# Designing a minibinder against a DUF6378 domain-containing protein

How does a small protein grip a surface that is both greasy and charged? On this DUF6378 domain-containing protein, helices display tryptophan, methionine and leucine beside an arginine-rich loop. A binder must cover the nonpolar side chains while finding partners or water for the charges. The structures and binding effects here are a model's presumably reasonable guesses, not measurements.

Target: MSTQDNSNVQDAGKLASEVGEVIANRNGTHGDPIENHDHIADLWNAYLGVRSGSNNGNSRVLRRPLRGDEVADMMILLKLSRKHVGGMDTDHYRDSIGYAAIASLYVPEGHDNAAEAQE

Starting binder: MSDYESLKALPKVTPEYFEGKDVSSVPDASDEEKNKIIDEIVERYKKEFGSEDLLAVRQILKIILFQ

Predicted complex (target, then binder):
Amino acid sequence: MSTQDNSNVQDAGKLASEVGEVIANRNGTHGDPIENHDHIADLWNAYLGVRSGSNNGNSRVLRRPLRGDEVADMMILLKLSRKHVGGMDTDHYRDSIGYAAIASLYVPEGHDNAAEAQE
Amino acid sequence: MSDYESLKALPKVTPEYFEGKDVSSVPDASDEEKNKIIDEIVERYKKEFGSEDLLAVRQILKIILFQ
């Protein structure tokens, strides 16, 4: 028997948990999310003429290289724009939760220190 | 949609705008010049791809140019 008085809270929590499980098990599907987003940032940086550790002179669009967390932020913006134009879709939110979680990996204290010897 | 497809959509207009230009002054450009660049890229994006992603494109360009 399901009860509707708590289902909205549980549904939101379940969606977030499902995203967390997908991220935790990504090795077979998408690889390491930090590496993947850093690689996307590297493509942007190469395309715009900015290279990490490069002294390639004065042909730069960016003051500094983009980071992988900024790529994740950009993907969230894409999902929100598509929701605005194309309407509500759970996948836009599922993807945005995933990108936010990935971006959080770049925060130096974004991991639970209680389970680790540091950090 | 895959993350790769989203990535491909974003770069298409930016390099086309900067093609053949000396971009060395862009990082140090004034806020007004950066906003002008953003407006021009947004208009090119709209002409080629429509309005679906315009809100995101504008904000993404702000992230890129106003580091």
């Amino acid at each position: 028997m399901s009860t509707q008085d708590n289902s909205n809270v549980q549904d939101a929590g379940k969606l977030a948990s499902e995203v967390g499980e997908v991220i935790a098990n990504r090795n077979g599907t998408h690889g390491d999310p930090i590496e993947n987003h850093d690689h996307i940032a590297d493509l942007w940086n190469a395309y715009l003429g900015v290279r990490s550790g490069s002294n390639n002179g004065n042909s730069r669009v960016l003051r500094r290289p983009l980071r992988g967390d900024e790529v994740a932020d950009m993907m969230i913006l894409l999902k929100l724009s598509r929701k605005h134009v194309g309407g509500m879709d759970t996948d836009h939110y599922r993807d945005s939760i995933g990108y936010a979680a990935i971006a959080s990996l770049y925060v130096p204290e974004g991991h639970d220190n209680a389970a680790e010897a540091q950090e | 949609m895959s993350d790769y497809e989203s990535l491909k959509a974003l770069p298409k207009v930016t390099p086309e705008y900067f093609e053949g230009k000396d971009v060395s002054s862009v990082p140090d450009a004034s806020d007004e010049e950066k906003n002008k660049i953003i407006d021009e890229i947004v208009e090119r994006y709209k002409k080629e791809f429509g309005s679906e992603d315009l809100l995101a494109v504008r904000q993404i360009l702000k992230i890129i140019l106003f580091q």

Each mutant of this 67-residue binder is made from and compared with the baseline, the best design so far.

## The rim of the interface

Binder L65, in helix 3, only grazes target V61. What does L65Y do?

Prediction: The mutation is deleterious, and the model cannot confidently place the binder. The larger ring may be hard to accommodate.

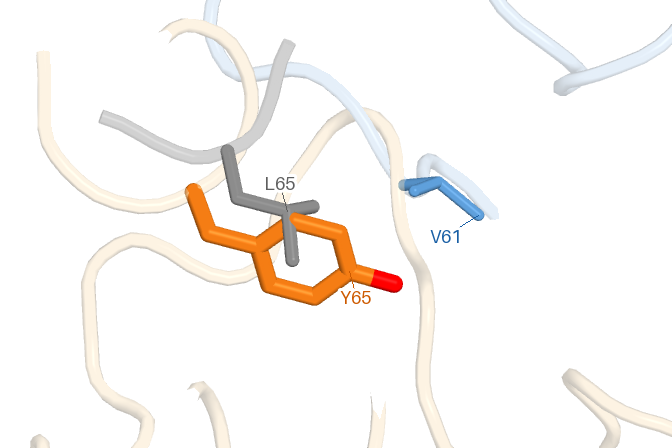
L65Y overlaid on the earlier pose near target V61, with the old side chain gray, the new one orange and target residues blue. Each close-up shows one of several predicted models, with close polar atoms joined by dashes; the text counts only contacts that most of the models share.

Binder T14, in helix 1, has little contact with target L48. How does T14M fare?

Prediction: It is neutral and is not kept. Methionine packs against L48, and binder D3 gains salt bridges to target K79 and R82, yet these bring no clear advantage.

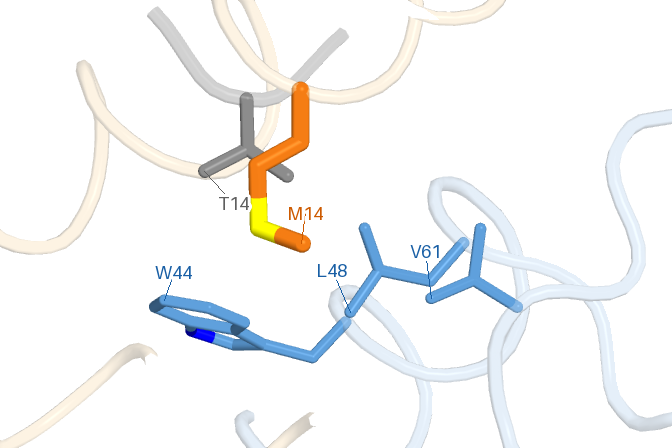
T14M with target W44, L48 and V61.

## The binder's loops

Binder E52 rests against target R82 and V85, and its backbone hydrogen-bonds to S81. What follows from E52F?

Prediction: The mutant is inferior by the score and has no reliable pose. An acid probably suits the neighborhood of R82 better than a phenyl ring does.

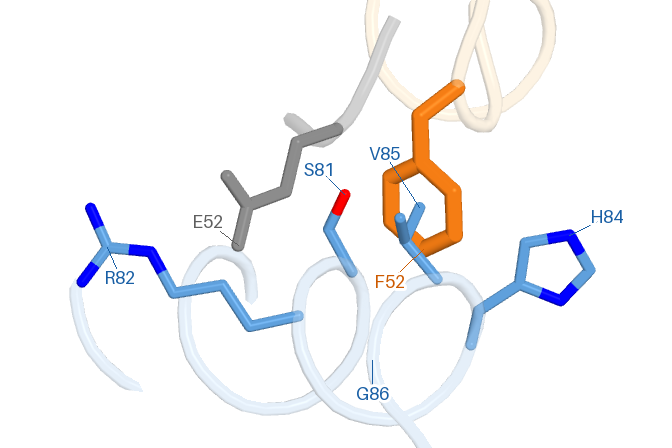
E52F overlaid on the earlier pose, with target S81, R82, H84, V85 and G86.

Binder D28 forms a salt bridge with target R63. What happens with D28S?

Prediction: This is deleterious, leaving the binding mode uncertain. Serine is short and uncharged, so losing the ion pair is the likely cause.

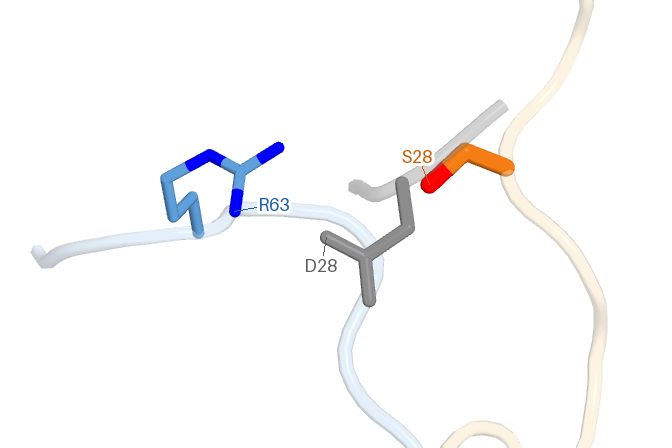
D28S overlaid on the earlier pose beside target R63.

Binder S24 brushes target N58 and R60. What about S24H?

Prediction: The score marks it as inferior, and no convincing complex emerges. Such faint original contacts do not explain why.

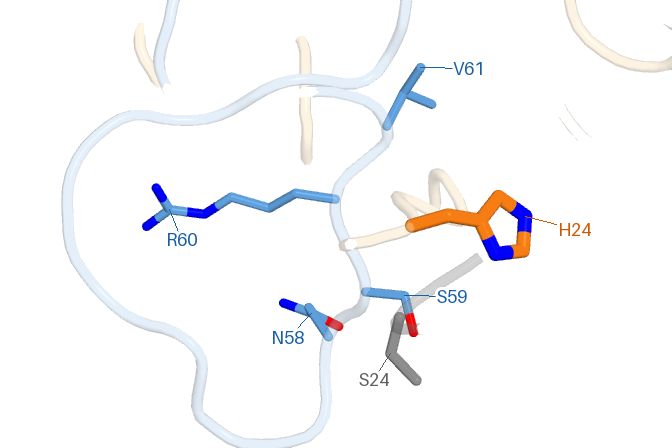
S24H with target N58, S59, R60 and V61.

## Helix 3 and the target's arginine-rich loop

Binder V23 and P27 lie on target V61, with P27 also meeting R63. Binder I63 touches target M74, while Q67 packs on L62 and R64 and hydrogen-bonds to the backbone of R63 and R64. How do V23T, P27A, I63F and Q67R perform together?

Prediction: The combination is far superior by the score and becomes the baseline. Binder F63 spreads across target E70, D73, M74 and L77. Binder R67 forms a salt bridge with E70 and hydrogen-bonds to the backbone of R64 and P65, despite nearby target arginines. Binder A27 makes a backbone hydrogen bond with target R60, while T23 only skims the loop. Broader packing and new polar pairing plausibly help, but no single mutation can take the credit.

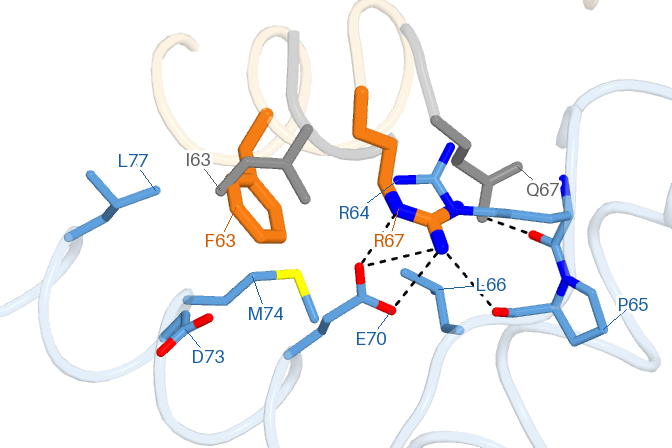
Q67R and I63F with target R64, P65, L66, E70, D73, M74 and L77.

Binder I64 sits against target W44 and M74. What is the effect of I64W?

Prediction: It is strongly deleterious, with no trustworthy pose. Isoleucine already reaches these nonpolar neighbors, and an indole probably overfills the space.

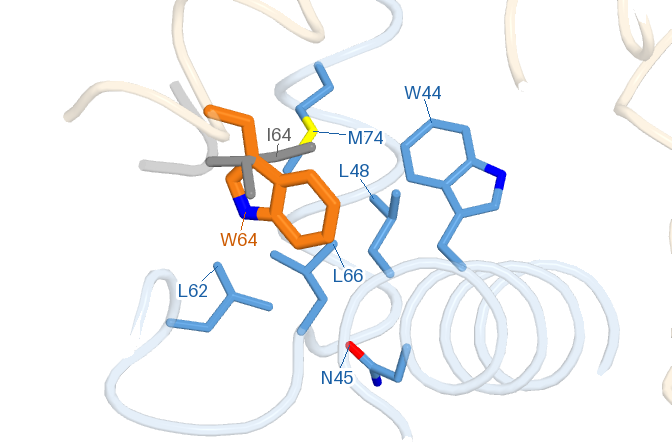
I64W with target W44, N45, L48, L62, L66 and M74.

Binder R67 pairs with target E70 and the loop backbone but lies near the like charge of R64. How does R67L compare?

Prediction: The mutant is far inferior by the score and cannot be placed with confidence. Leucine's side chain offers neither a salt bridge nor hydrogen bonds, which apparently outweighs any relief from repulsion.

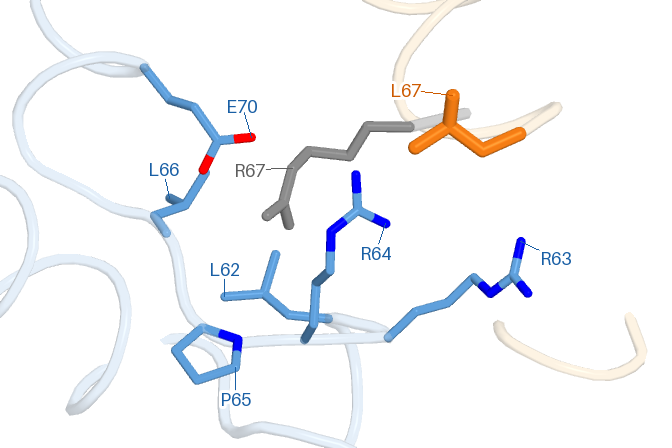
R67L overlaid on the earlier pose, with target L62, R63, R64, P65, L66 and E70.

## Packing along the target's helices

In this baseline, binder T14 just reaches target Y47 and L48. What does T14M do here?

Prediction: This time it is beneficial, and it joins the baseline. Methionine again packs on L48, while binder I60 picks up target L77. The same L48 contact brought no gain earlier, so its value may depend on the rest of the interface.

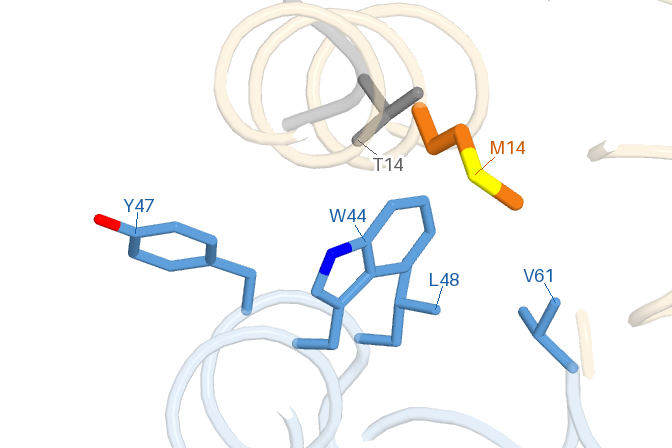
T14M with target W44, Y47, L48 and V61.

Binder T23 now touches target V61, L55 lies on S81, H84 and V85, F63 covers the patch around M74, and R67 pairs with E70. What comes of combining T23R, L55G, F63L and R67E?

Prediction: The set is strongly deleterious and yields no dependable pose. Glycine and leucine offer less packing surface, and the new glutamate would face the like charge of target E70. Any of the mutations could contribute.

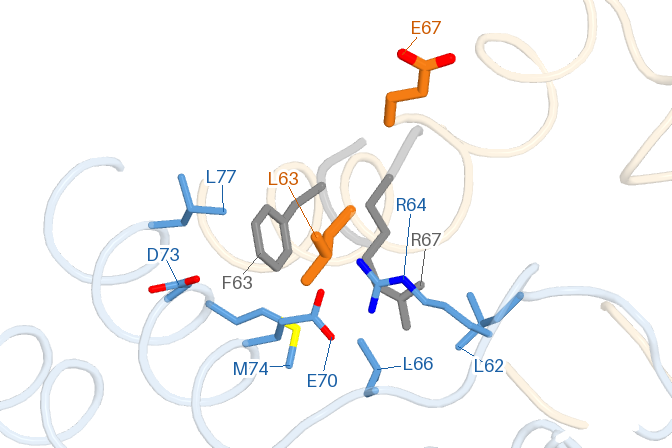
R67E and F63L overlaid on the earlier pose, with target L62, R64, L66, E70, D73, M74 and L77.

Binder L55, in helix 3, spans target S81, H84 and V85. How does L55F alone fare?

Prediction: By the score, it is inferior. Phenylalanine keeps only the S81 contact, suggesting that a flat ring fits this spot less well than branched leucine.

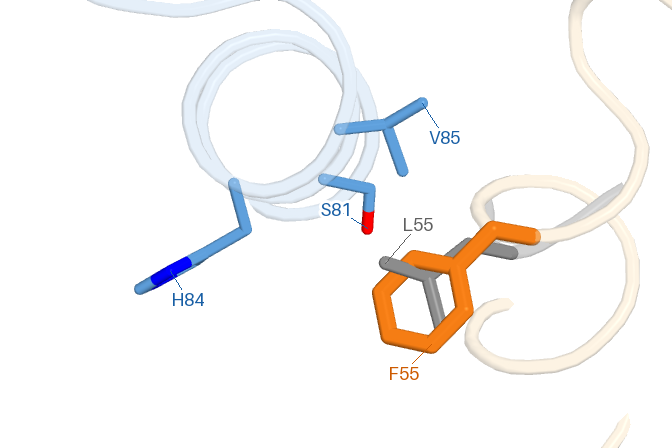
L55F with target S81, H84 and V85.

## Helix 1 and the target's helical face

Binder Y4 leans on target I40. What does Y4E change?

Prediction: The mutation is beneficial and is carried forward. Glutamate touches both I40 and M75, and binder D3 packs against target Y99. The ring seems dispensable, although no new salt bridge explains the gain.

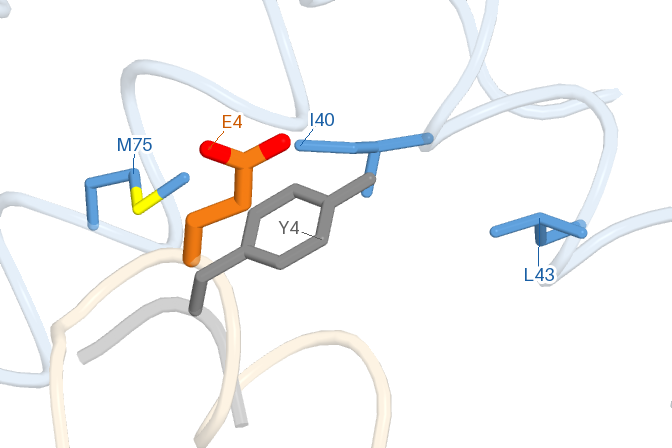
Y4E with target I40, L43 and M75.

Binder S6 hydrogen-bonds to target R82. What happens with S6N?

Prediction: It proves strongly deleterious. Asparagine hardly reaches target L78 or R82, and binder D3 loses its hydrogen bond and packing with target Y99. The longer amide probably cannot reproduce serine's geometry and unsettles its neighbors.

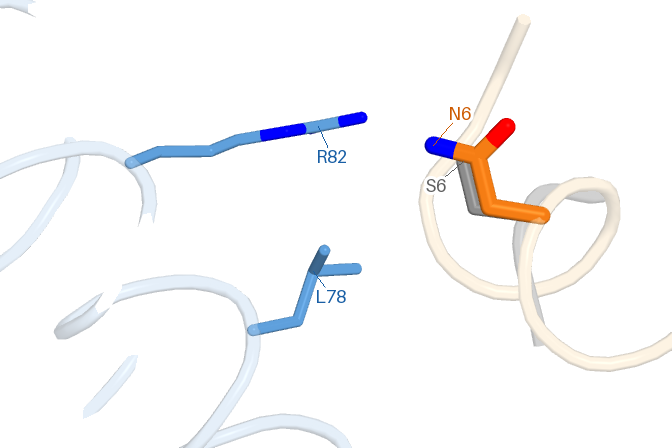
S6N with target L78 and R82.

Binder P11 nestles against target W44 and Y47. What about P11A?

Prediction: The change is neutral, so proline stays. Alanine keeps both contacts while others shift nearby, suggesting that either small nonpolar residue can serve.

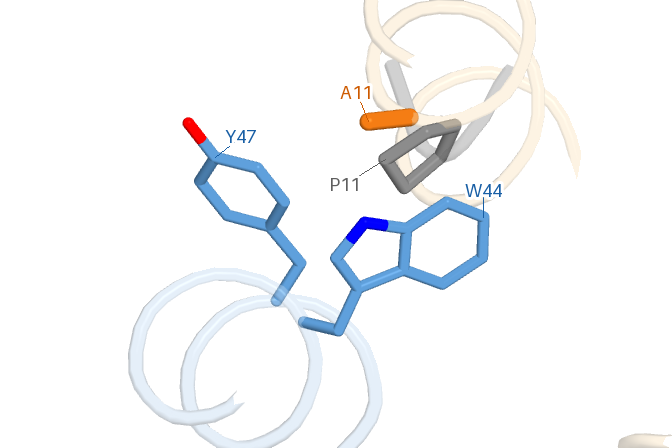
P11A with target W44 and Y47.

## Around the target's arginines and aromatic rings

Binder A56, in helix 3, contacts target L78. How does A56I perform?

Prediction: This mutant is far inferior by the score. Isoleucine touches L78 and S81, but binder D53 loses its salt bridge to target R82, and binder L55 leaves target V85. The added bulk may wedge the helices apart.

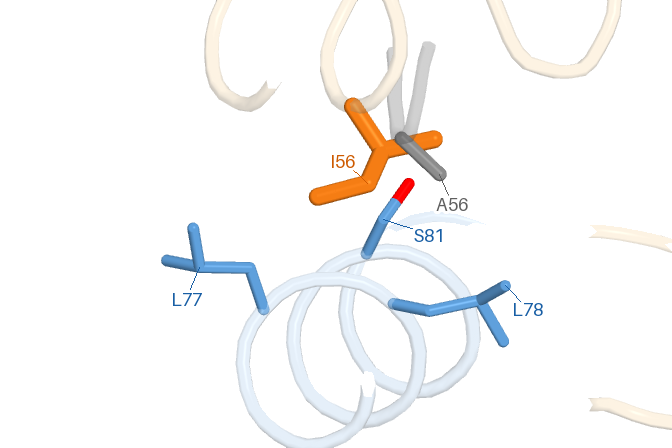
A56I with target L77, L78 and S81.

Binder K34, in helix 2, sits near the like charge of target R63. What follows from K34R?

Prediction: The swap is strongly deleterious. The like-charge pairing persists, and binder L7 loses its backbone hydrogen bond to target W44 and its contact with M74. The local contacts do not explain so large an effect.

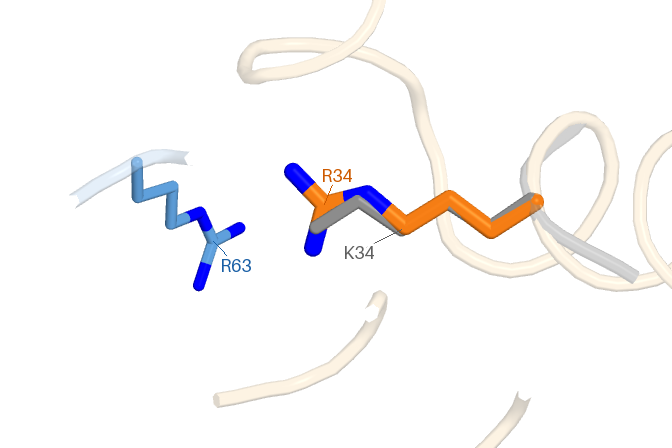
K34R beside target R63.

Binder P15, in helix 1, rests on target Y47. What does P15K do?

Prediction: It is beneficial and enters the baseline. Lysine still packs on Y47, and binder L7 gains packing with target W44. Lysine's hydrocarbon stem can lie along a ring, and removing proline may ease the helix.

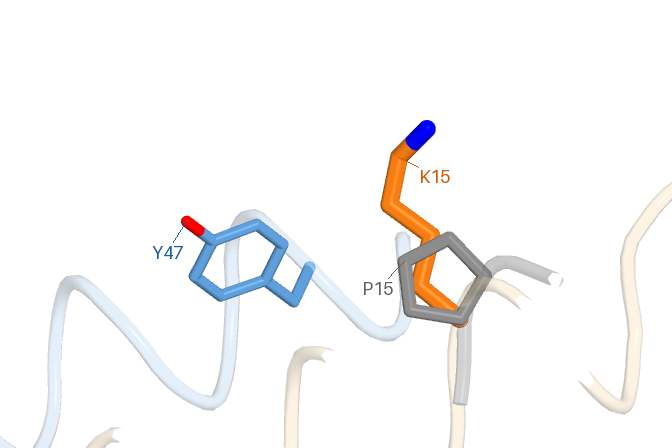
P15K beside target Y47.

## What the target asks of a binder

The best design overall carries Y4E, T14M, P15K, V23T, P27A, I63F and Q67R. It is far superior to the start by the score, with a confidently predicted interface.

Final binder: MSDEESLKALPKVMKEYFEGKDTSSVADASDEEKNKIIDEIVERYKKEFGSEDLLAVRQILKFILFR

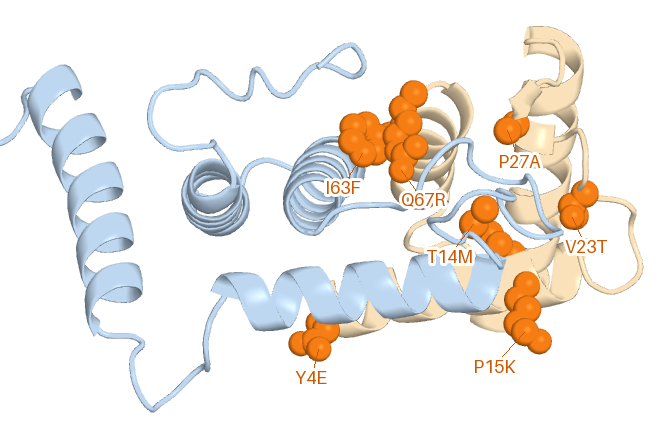
The whole final complex, with the target pale blue, the binder pale orange and side chains that differ from the start as orange spheres.

The predictions favor a closely fitted nonpolar center. Binder L7, L10, P11, M14, I60 and I64 gather around target W44, while F63, introduced only alongside other mutations, covers M74 and L77. In the binder, position 56 favors alanine over isoleucine, 55 leucine over phenylalanine, and 64 isoleucine over tryptophan. Position 11 accepts proline or alanine, while 4 favors glutamate and 15 lysine.

Around that center, the predictions favor matched polar partners: binder R67 for target E70 and the loop backbone, D28 for R60 and R63, D3 for K79, R82 and Y99, and D53 and S6 for R82. They disfavor removing the charge at binder 28, 52 or 67, adding bulk at 6, 24 or 65, and replacing lysine with arginine at 34.